# Tuning a minibinder against a polyketide cyclase

The starting design is a helical minibinder of 71 residues, and its target is a polyketide cyclase from Alphaproteobacteria, possibly one domain of the full protein.

Starting design: MSESQREYIHSLFVFLMSLFPGKEFVDSVKEVSEKSGLFSQSDAKEVAREYLEDNPDASESVKEKLRLLIQ

Target: MSQLDQTVLVFEHRVEVPTQAALGIWQAWCALSGWPQWDASLRGVEATEDGLALGKRFCVVPKASPAPIPVNVTAFEEGRHFTTSSVSPLGLLSFGHSVATDPTTGKTNVAHSICAVPSQDTPFPEQVWNRLKSDVVESVSALALTAQLAMQDDRVTA

The two are predicted to dock like this:
Amino acid sequence: MSQLDQTVLVFEHRVEVPTQAALGIWQAWCALSGWPQWDASLRGVEATEDGLALGKRFCVVPKASPAPIPVNVTAFEEGRHFTTSSVSPLGLLSFGHSVATDPTTGKTNVAHSICAVPSQDTPFPEQVWNRLKSDVVESVSALALTAQLAMQDDRVTA
Amino acid sequence: MSESQREYIHSLFVFLMSLFPGKEFVDSVKEVSEKSGLFSQSDAKEVAREYLEDNPDASESVKEKLRLLIQ
């Protein structure tokens, strides 16, 4: 590979949600064993316990892969954001997760993101990048929907 | 091929299998081989044969992907 500029690839997808859904979204992220409910790429998560903290290590288990993939929480802000990072054969992958209310508009958004730092010796293929972006869109969309439905069920049953 | 190439190809298979079904998996291995120059198609086929021999209990989905790569 002759590219000296290791272009960082970044993608984010945002979904607007009712502000009241923010807590449920945070709780869903912290419930590691439940991630397959909103992340269709996963069949499981291997962790000794639920919860998130800076430096926490656990594994995600993709549906099509026989091997768990280790991840580390490399950024964390209670109730607002966390990032998981993993080393892949194509480079460093970091997945961001944010929920926040814009004080100017009062609108609340949930976002998933991916940042890829390609290795110097391995170009990052377009079809891999496109699939990872699609996974980001699908997971945050499903999470947002699930969290909103859980709110409505609580109102009905209560 | 070197042991480090073998380990790289193995980790690449795990990663790409997590993203793609059979044909797209094979195409993606080919793209990484061609663009990176880190291993040949022949090297990838050798690792796939070894994986199948070493992992008879692997799921049929995994076996199908690797058989398709070997063709």
């Amino acid at each position: 590979m002759s590219q000296l500029d290791q272009t960082v690839l970044v993608f984010e997808h945002r979904v607007e949600v009712p502000t009241q859904a923010a807590l449920g979204i945070w709780q869903a992220w912290c419930a590691l064993s439940g991630w397959p409910q909103w992340d269709a790429s996963l069949r499981g998560v291997e962790a000794t316990e639920d919860g998130l903290a800076l430096g926490k290590r656990f594994c995600v288990v993709p549906k099509a892969s026989p091997a768990p993939i280790p991840v580390n929480v490399t950024a964390f802000e209670e109730g607002r954001h966390f990032t998981t990072s993993s080393v892949s054969p194509l480079g460093l992958l970091s997945f961001g997760h944010s929920v926040a209310t814009d004080p100017t508009t009062g609108k609340t958004n949930v976002a998933h993101s991916i940042c890829a730092v390609p290795s110097q010796d391995t170009p990052f293929p377009e079809q891999v990048w496109n699939r990872l972006k699609s996974d980001v869109v699908e997971s945050v969309s499903a999470l947002a929907l699930t969290a909103q439905l859980a709110m409505q069920d609580d109102r009905v049953t209560a | 091929m070197s042991e480090s190439q073998r380990e790289y190809i193995h980790s690449l298979f795990v990663f790409l299998m997590s993203l793609f079904p059979g044909k797209e998996f094979v195409d993606s291995v080919k793209e990484v081989s061609e663009k990176s120059g880190l291993f040949s198609q022949s090297d990838a086929k050798e690792v796939a044969r070894e994986y199948l021999e070493d992992n008879p209990d692997a799921s049929e989905s995994v076996k199908e992907k690797l058989r398709l790569l070997i063709q």

The binder's first helix supplies most of the interface. Y8, L12 and F15 gather around target P89 and L90, while V14, M17 and S18 follow the target from P62 to A67. L19 and the loop residue F20 meet the target helix carrying Q127, V128, R131 and L132. From the binder's second helix, S28 and E31 hydrogen-bond to target Q127.

Every structure and binding outcome here is a computer prediction, with nothing measured. Each design mutates the baseline, meaning the best binder so far.

1. What is the expected effect of L12->H, F15->M, E24->I and Y51->W? They are expected to diminish binding greatly. In the baseline, L12 and F15 cover target P89 and L90, with F15 also reaching target S88, L93 and V128, while E24 and Y51 only graze the surface. The variant cannot be placed reliably, so its contacts are unknown, though disturbing that nonpolar cover is a plausible cause.

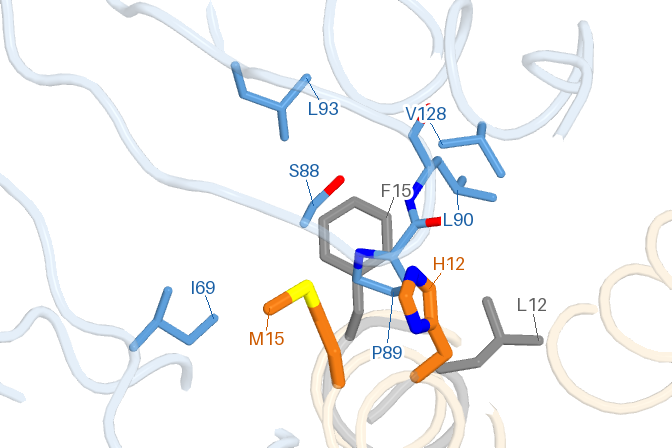
F15->M and L12->H laid onto the baseline pose near target P89, L90, L93 and V128, with old side chains gray, new ones orange and target residues blue. Each close-up shows one of several predicted models, with close polar atoms joined by dashes; the text follows the consensus of the predictions, so the two can differ.

2. What happens to affinity when L12->D is introduced alone? Predicted affinity falls sharply. Aspartate still touches target P89 but gives up target L90, and the hydrogen bond from S28 to target Q127 disappears too. A short, charged side chain is costly to strip of water, which probably makes it a poor partner for this greasy loop.

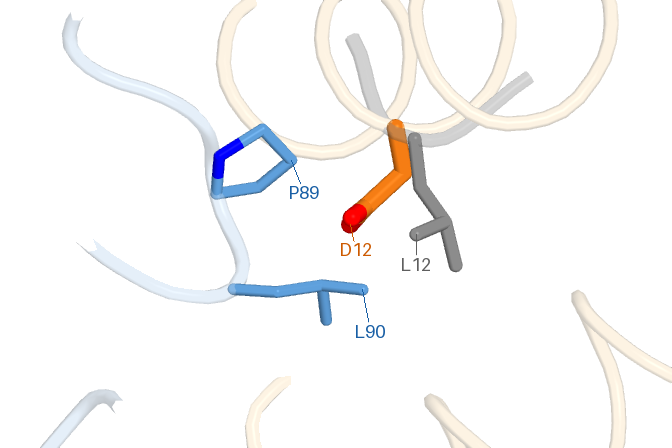
L12->D beside target P89 and L90.

3. Is binding enhanced by F20->Y? No, it is predicted to be diminished. Tyrosine keeps phenylalanine's contacts with target Q127, V128 and R131, and adds hydrogen bonds to the backbone of target Q127 and V128. The contacts don't explain the decline, but they do show that extra hydrogen bonds are no guarantee of a better design.

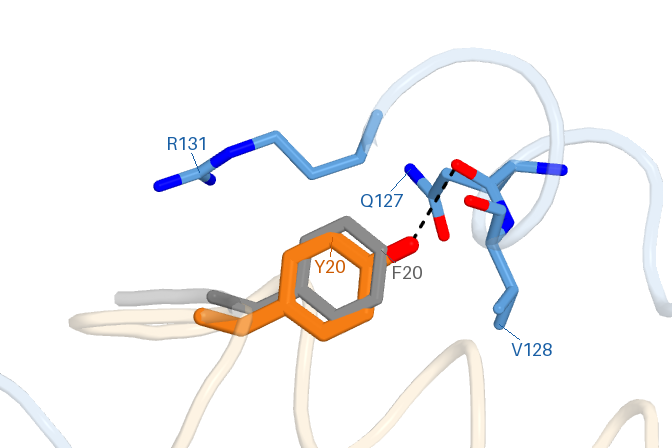
F20->Y beside target Q127, V128 and R131.

4. Do Y8->S, L12->Q, F15->Y and L19->A make a better binder? No, a much worse one is predicted, with no dependable bound structure. The original side chains lie against target P89, L90 and L132, among others, and Y8 hydrogen-bonds to target T122 and the backbone of target P89. Each replacement is smaller or more polar, so together they probably erode the first helix's hydrophobic face.

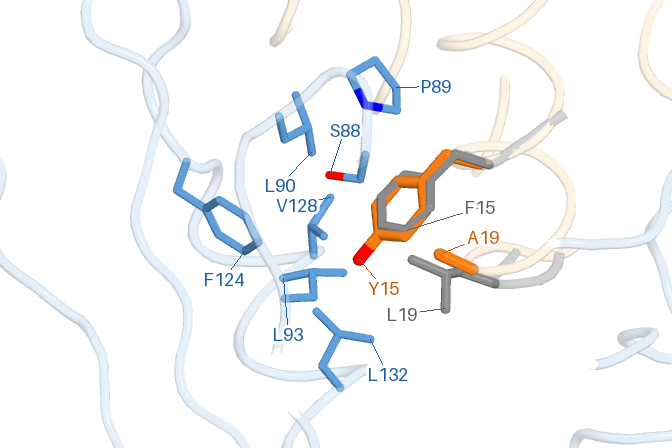
F15->Y and L19->A laid onto the baseline pose near target P89, L90, V128 and L132.

5. Is the variant with V14->Y, L19->V, E31->D and L38->N predicted to bind more strongly? No, it appears to bind far more weakly. Y14 adds target P66 to its contact with target A67, but V19 trades target L132 for V128 and loses its backbone hydrogen bond to target R131. Neither D31 nor S28 hydrogen-bonds to target Q127, and N38 only brushes target D121. These scattered losses may outweigh the added packing.

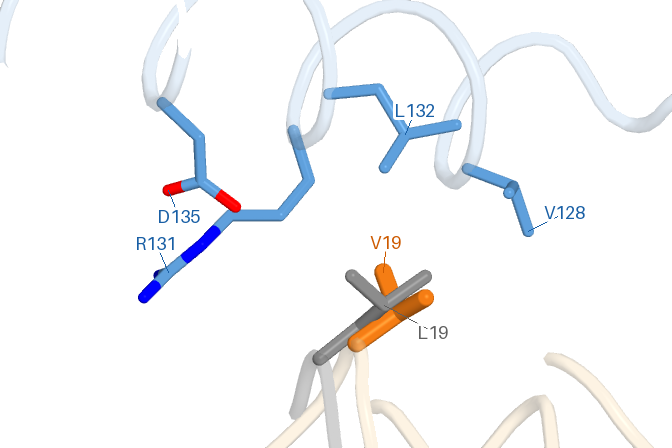
L19->V among target V128, R131, L132 and D135.

6. Does combining L19->Y, L38->F, Y51->F and V62->I raise binding? It doesn't; it lowers predicted binding steeply. The baseline has L19 against target R131 and L132, L38 against target D121, and V62 against target P66. An aromatic ring may be too bulky for one of the leucine sites, but without a trustworthy pose for the variant, that remains a guess.

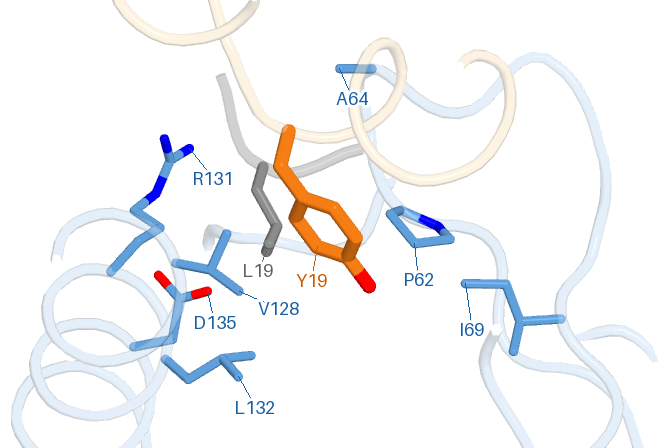
L19->Y with target P62, I69, R131 and L132.

7. What should we expect from L19->V by itself? It is expected to weaken binding. Valine keeps the packing and backbone hydrogen bond with target R131 but loses target L132, and S28 again lets go of target Q127. Valine is hydrophobic but a carbon shorter, which suggests that leucine's reach matters here.

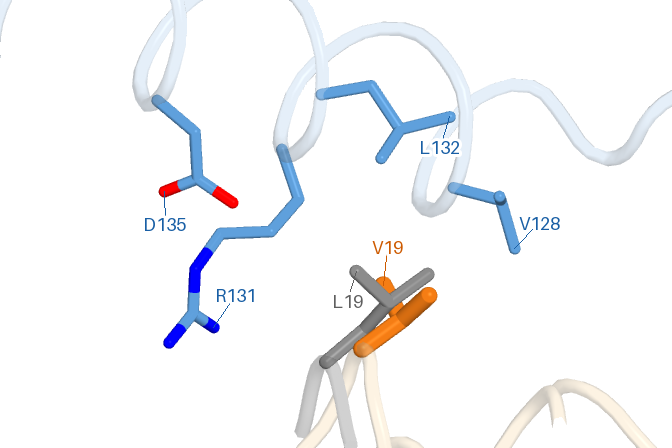
L19->V alone, near target V128, R131, L132 and D135.

8. How does affinity respond to F20->L? Predicted affinity rises substantially, and this design becomes the baseline. Leucine stays against target Q127 and V128 while releasing target R131. In the binder's second helix, E24 now packs against target Q127, and S28 against target P125. Since tyrosine also fares poorly here, a smaller, nonaromatic side chain may let that helix settle more snugly.

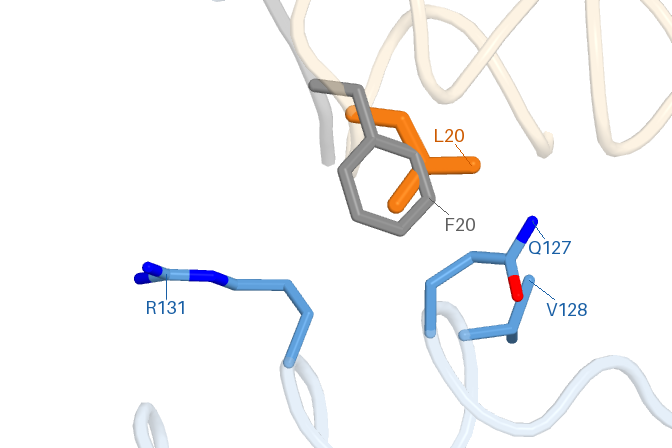
F20->L beside target Q127, V128 and R131.

9. Is binding enhanced by L12->V, F15->M, S18->V and L19->Q? No, modelled binding is greatly diminished, and no convincing complex emerges. The mutations alter the residues covering target P89 and L90, the small serine beside target P62 and S65, and the leucine reaching target L132. The first helix probably loses its fit, though no single mutation can take the blame.

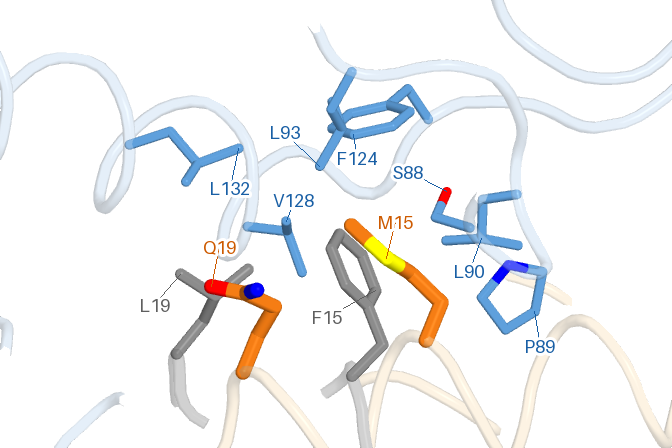
F15->M and L19->Q with target P89, L90, V128 and L132.

10. Does L38->Y make this a better binder? No, it is predicted to be about the same, so the baseline keeps leucine. L38 now only skims target T122, and tyrosine finds no lasting contact. This loop position seems peripheral enough to accept a ring without profiting from it.

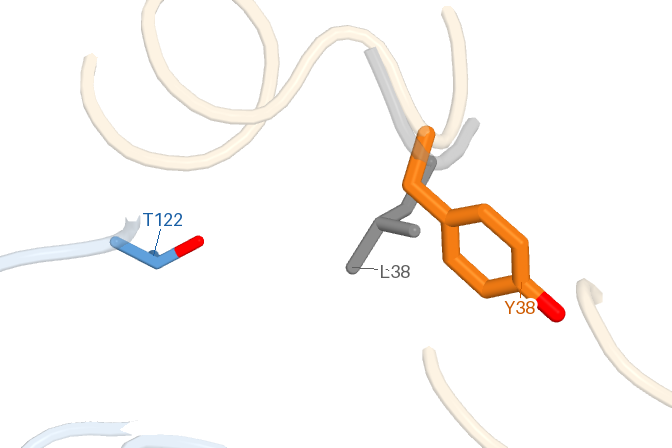
L38->Y near target T122.

11. Is the design with M17->E, L19->V, E31->S and S36->A predicted to bind more strongly? No, it appears far weaker, and its placement is uncertain. In the baseline, M17 rests on target P66, L19 on target R131 and L132, and E31 on target P123 and P125, while S36 makes only glancing contact. L19->V is unfavorable alone in design 7, and adding a charge or shortening a side chain beside those prolines may compound the harm.

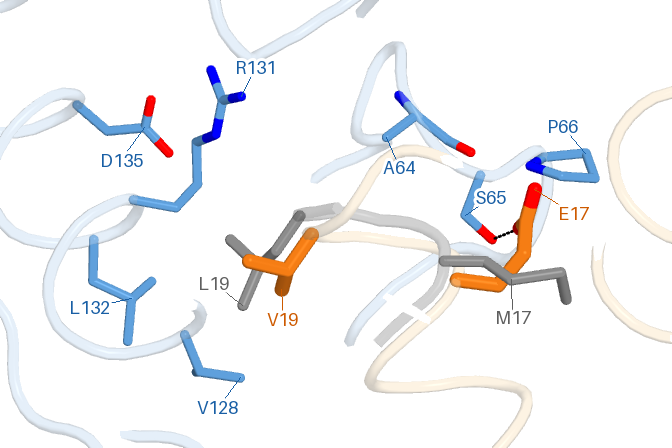
L19->V and M17->E with target S65, P66, R131 and L132.

12. Does Y8->V raise binding? It doesn't; predicted binding drops. Tyrosine lies against target P89 and hydrogen-bonds to its backbone, whereas valine holds no stable contact. V32 picks up target T122, but that apparently cannot make up for a side chain too short to reach the proline.

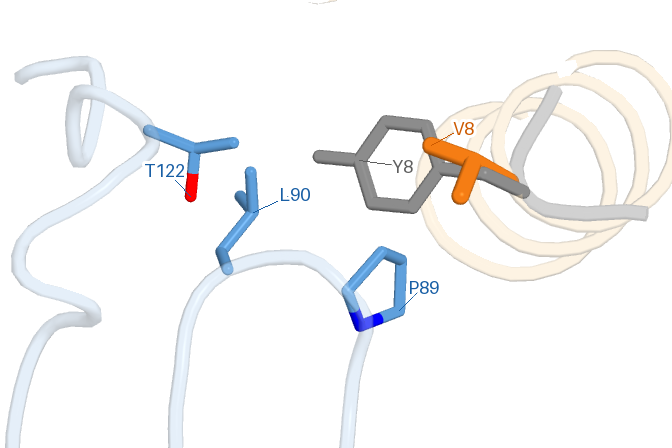
Y8->V near target P89, L90 and T122.

13. What is the expected effect of Y8->F, S11->A, S28->T and V62->T? They are expected to enhance binding, and all four enter the baseline. F8 gives up tyrosine's hydrogen bond but packs against target P89 and T122. T28 preserves serine's contact with target P125 and its hydrogen bond to target Q127, while A11 and T62 remain at the margins. Elsewhere, L38 regains target D121, L20 loses target V128, and E24 eases away from target Q127. The gain cannot be assigned to one mutation, but alongside design 12 it suggests that the ring at position 8 matters more than the hydroxyl.

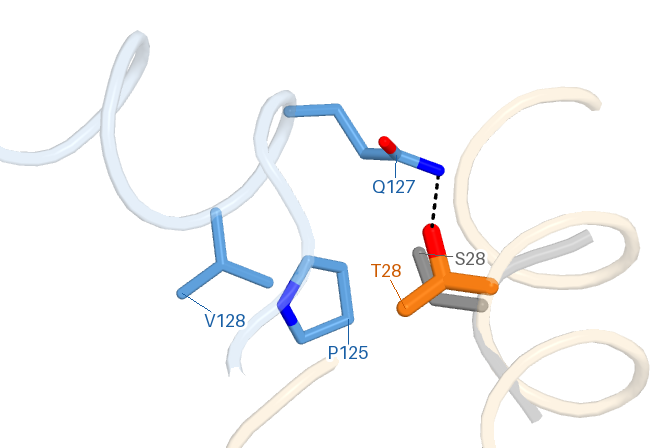
S28->T beside target P125, Q127 and V128.

14. What happens to affinity with F15->M, S18->H, P21->D and E24->Y? Computed affinity falls. Methionine retains target S88, P89 and L90 but misses target L93 and V128, both of which phenylalanine reaches. H18 swaps target S65 for A64, L38 loses target D121, and positions 21 and 24 have little contact before or after. Thinner hydrophobic packing at position 15 is a likely contributor, although it is not tested alone.

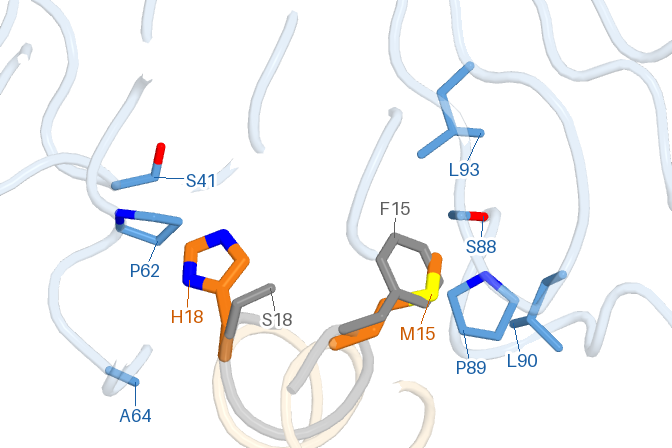
F15->M and S18->H with target P62, A64, P89, L90 and L93.

15. Is binding enhanced by P21->Y, T28->L, S36->L and K65->I? No, it is predicted to be sharply diminished. L28 still meets target P125 but has no hydroxyl to offer target Q127. L36 keeps target T122, and positions 21 and 65 hardly engage. F8, E31 and V32 also lose their packing with target T122, P125 and P123, respectively. The missing hydrogen bond may be part of a broader loosening along this target loop.

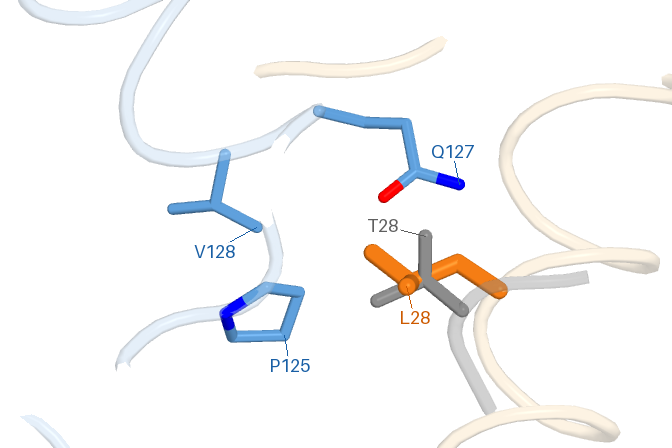
T28->L beside target P125, Q127 and V128.

16. Does E7->R make a better binder? No, the prediction is essentially unchanged, and E7 stays. Neither glutamate nor arginine makes a persistent contact with the target, which probably explains why reversing the charge matters so little. V32 loses target P123 and L38 loses target D121, at no evident cost.

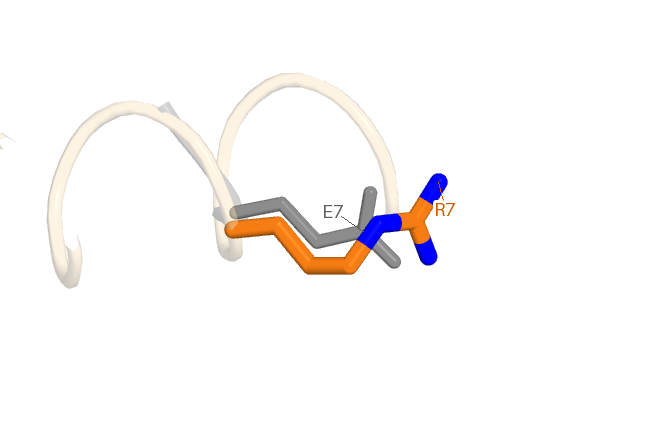
E7->R, with no target residue close enough to draw.

17. Is the variant with A11->R, L12->F, S18->D and L38->Q predicted to bind more strongly? No, it appears to bind much more weakly. D18 keeps target P62 and trades target S65 for A64, but brings a negative charge close to target D135. F12 still covers target P89 and L90, while R11 and Q38 only graze the surface. F8 loses target T122 and V32 loses target P123, though L20 regains target V128. Charge repulsion is a plausible cause, and the extra bulk at position 12 could contribute.

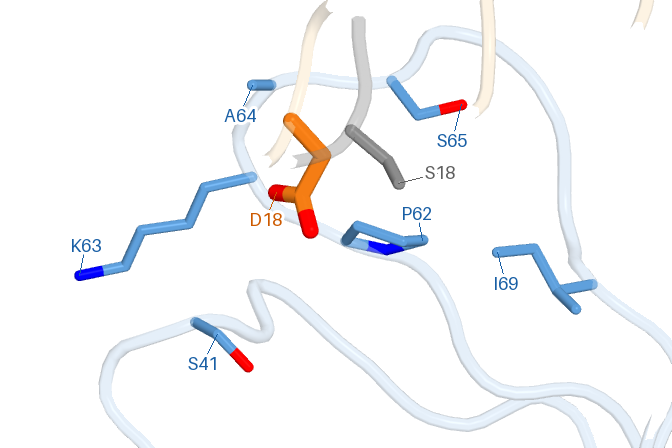
S18->D near target P62, K63, A64 and S65.

The best binder overall is design 13, which carries Y8->F, S11->A, F20->L, S28->T and V62->T. It is predicted to bind far better than the starting design, and its interface is modelled with confidence.

Final design: MSESQREFIHALFVFLMSLLPGKEFVDTVKEVSEKSGLFSQSDAKEVAREYLEDNPDASESTKEKLRLLIQ

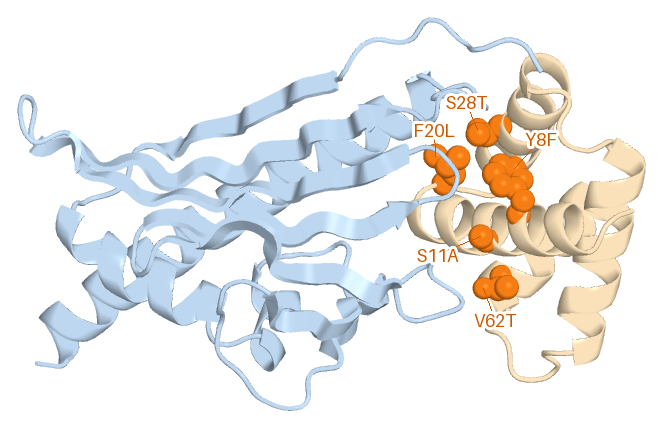
The final complex, with the target pale blue, the binder pale orange and side chains that differ from the start as orange spheres.

Against this target, the predictions favor a hydrophobic face on the binder's first helix. That means an aromatic ring at position 8 against target P89, leucine at 12 over target P89 and L90, and leucine at 19 reaching target L132. Phenylalanine at 15, bridging to target L93 and V128, and a small, neutral serine at 18 also look preferable, though both are changed only in combinations. Near target Q127, the predictions favor leucine over an aromatic ring at 20, the clearest single gain, and probably a hydrogen-bonding serine or threonine at 28.

Positions 7 and 38 each tolerate a substitution without benefit. The changes the predictions most directly disfavor are aspartate at 12, the shorter valine at 8 or 19, and tyrosine at 20. More tentatively, they argue against placing an acid at 18 near target D135, or removing the hydroxyl at 28.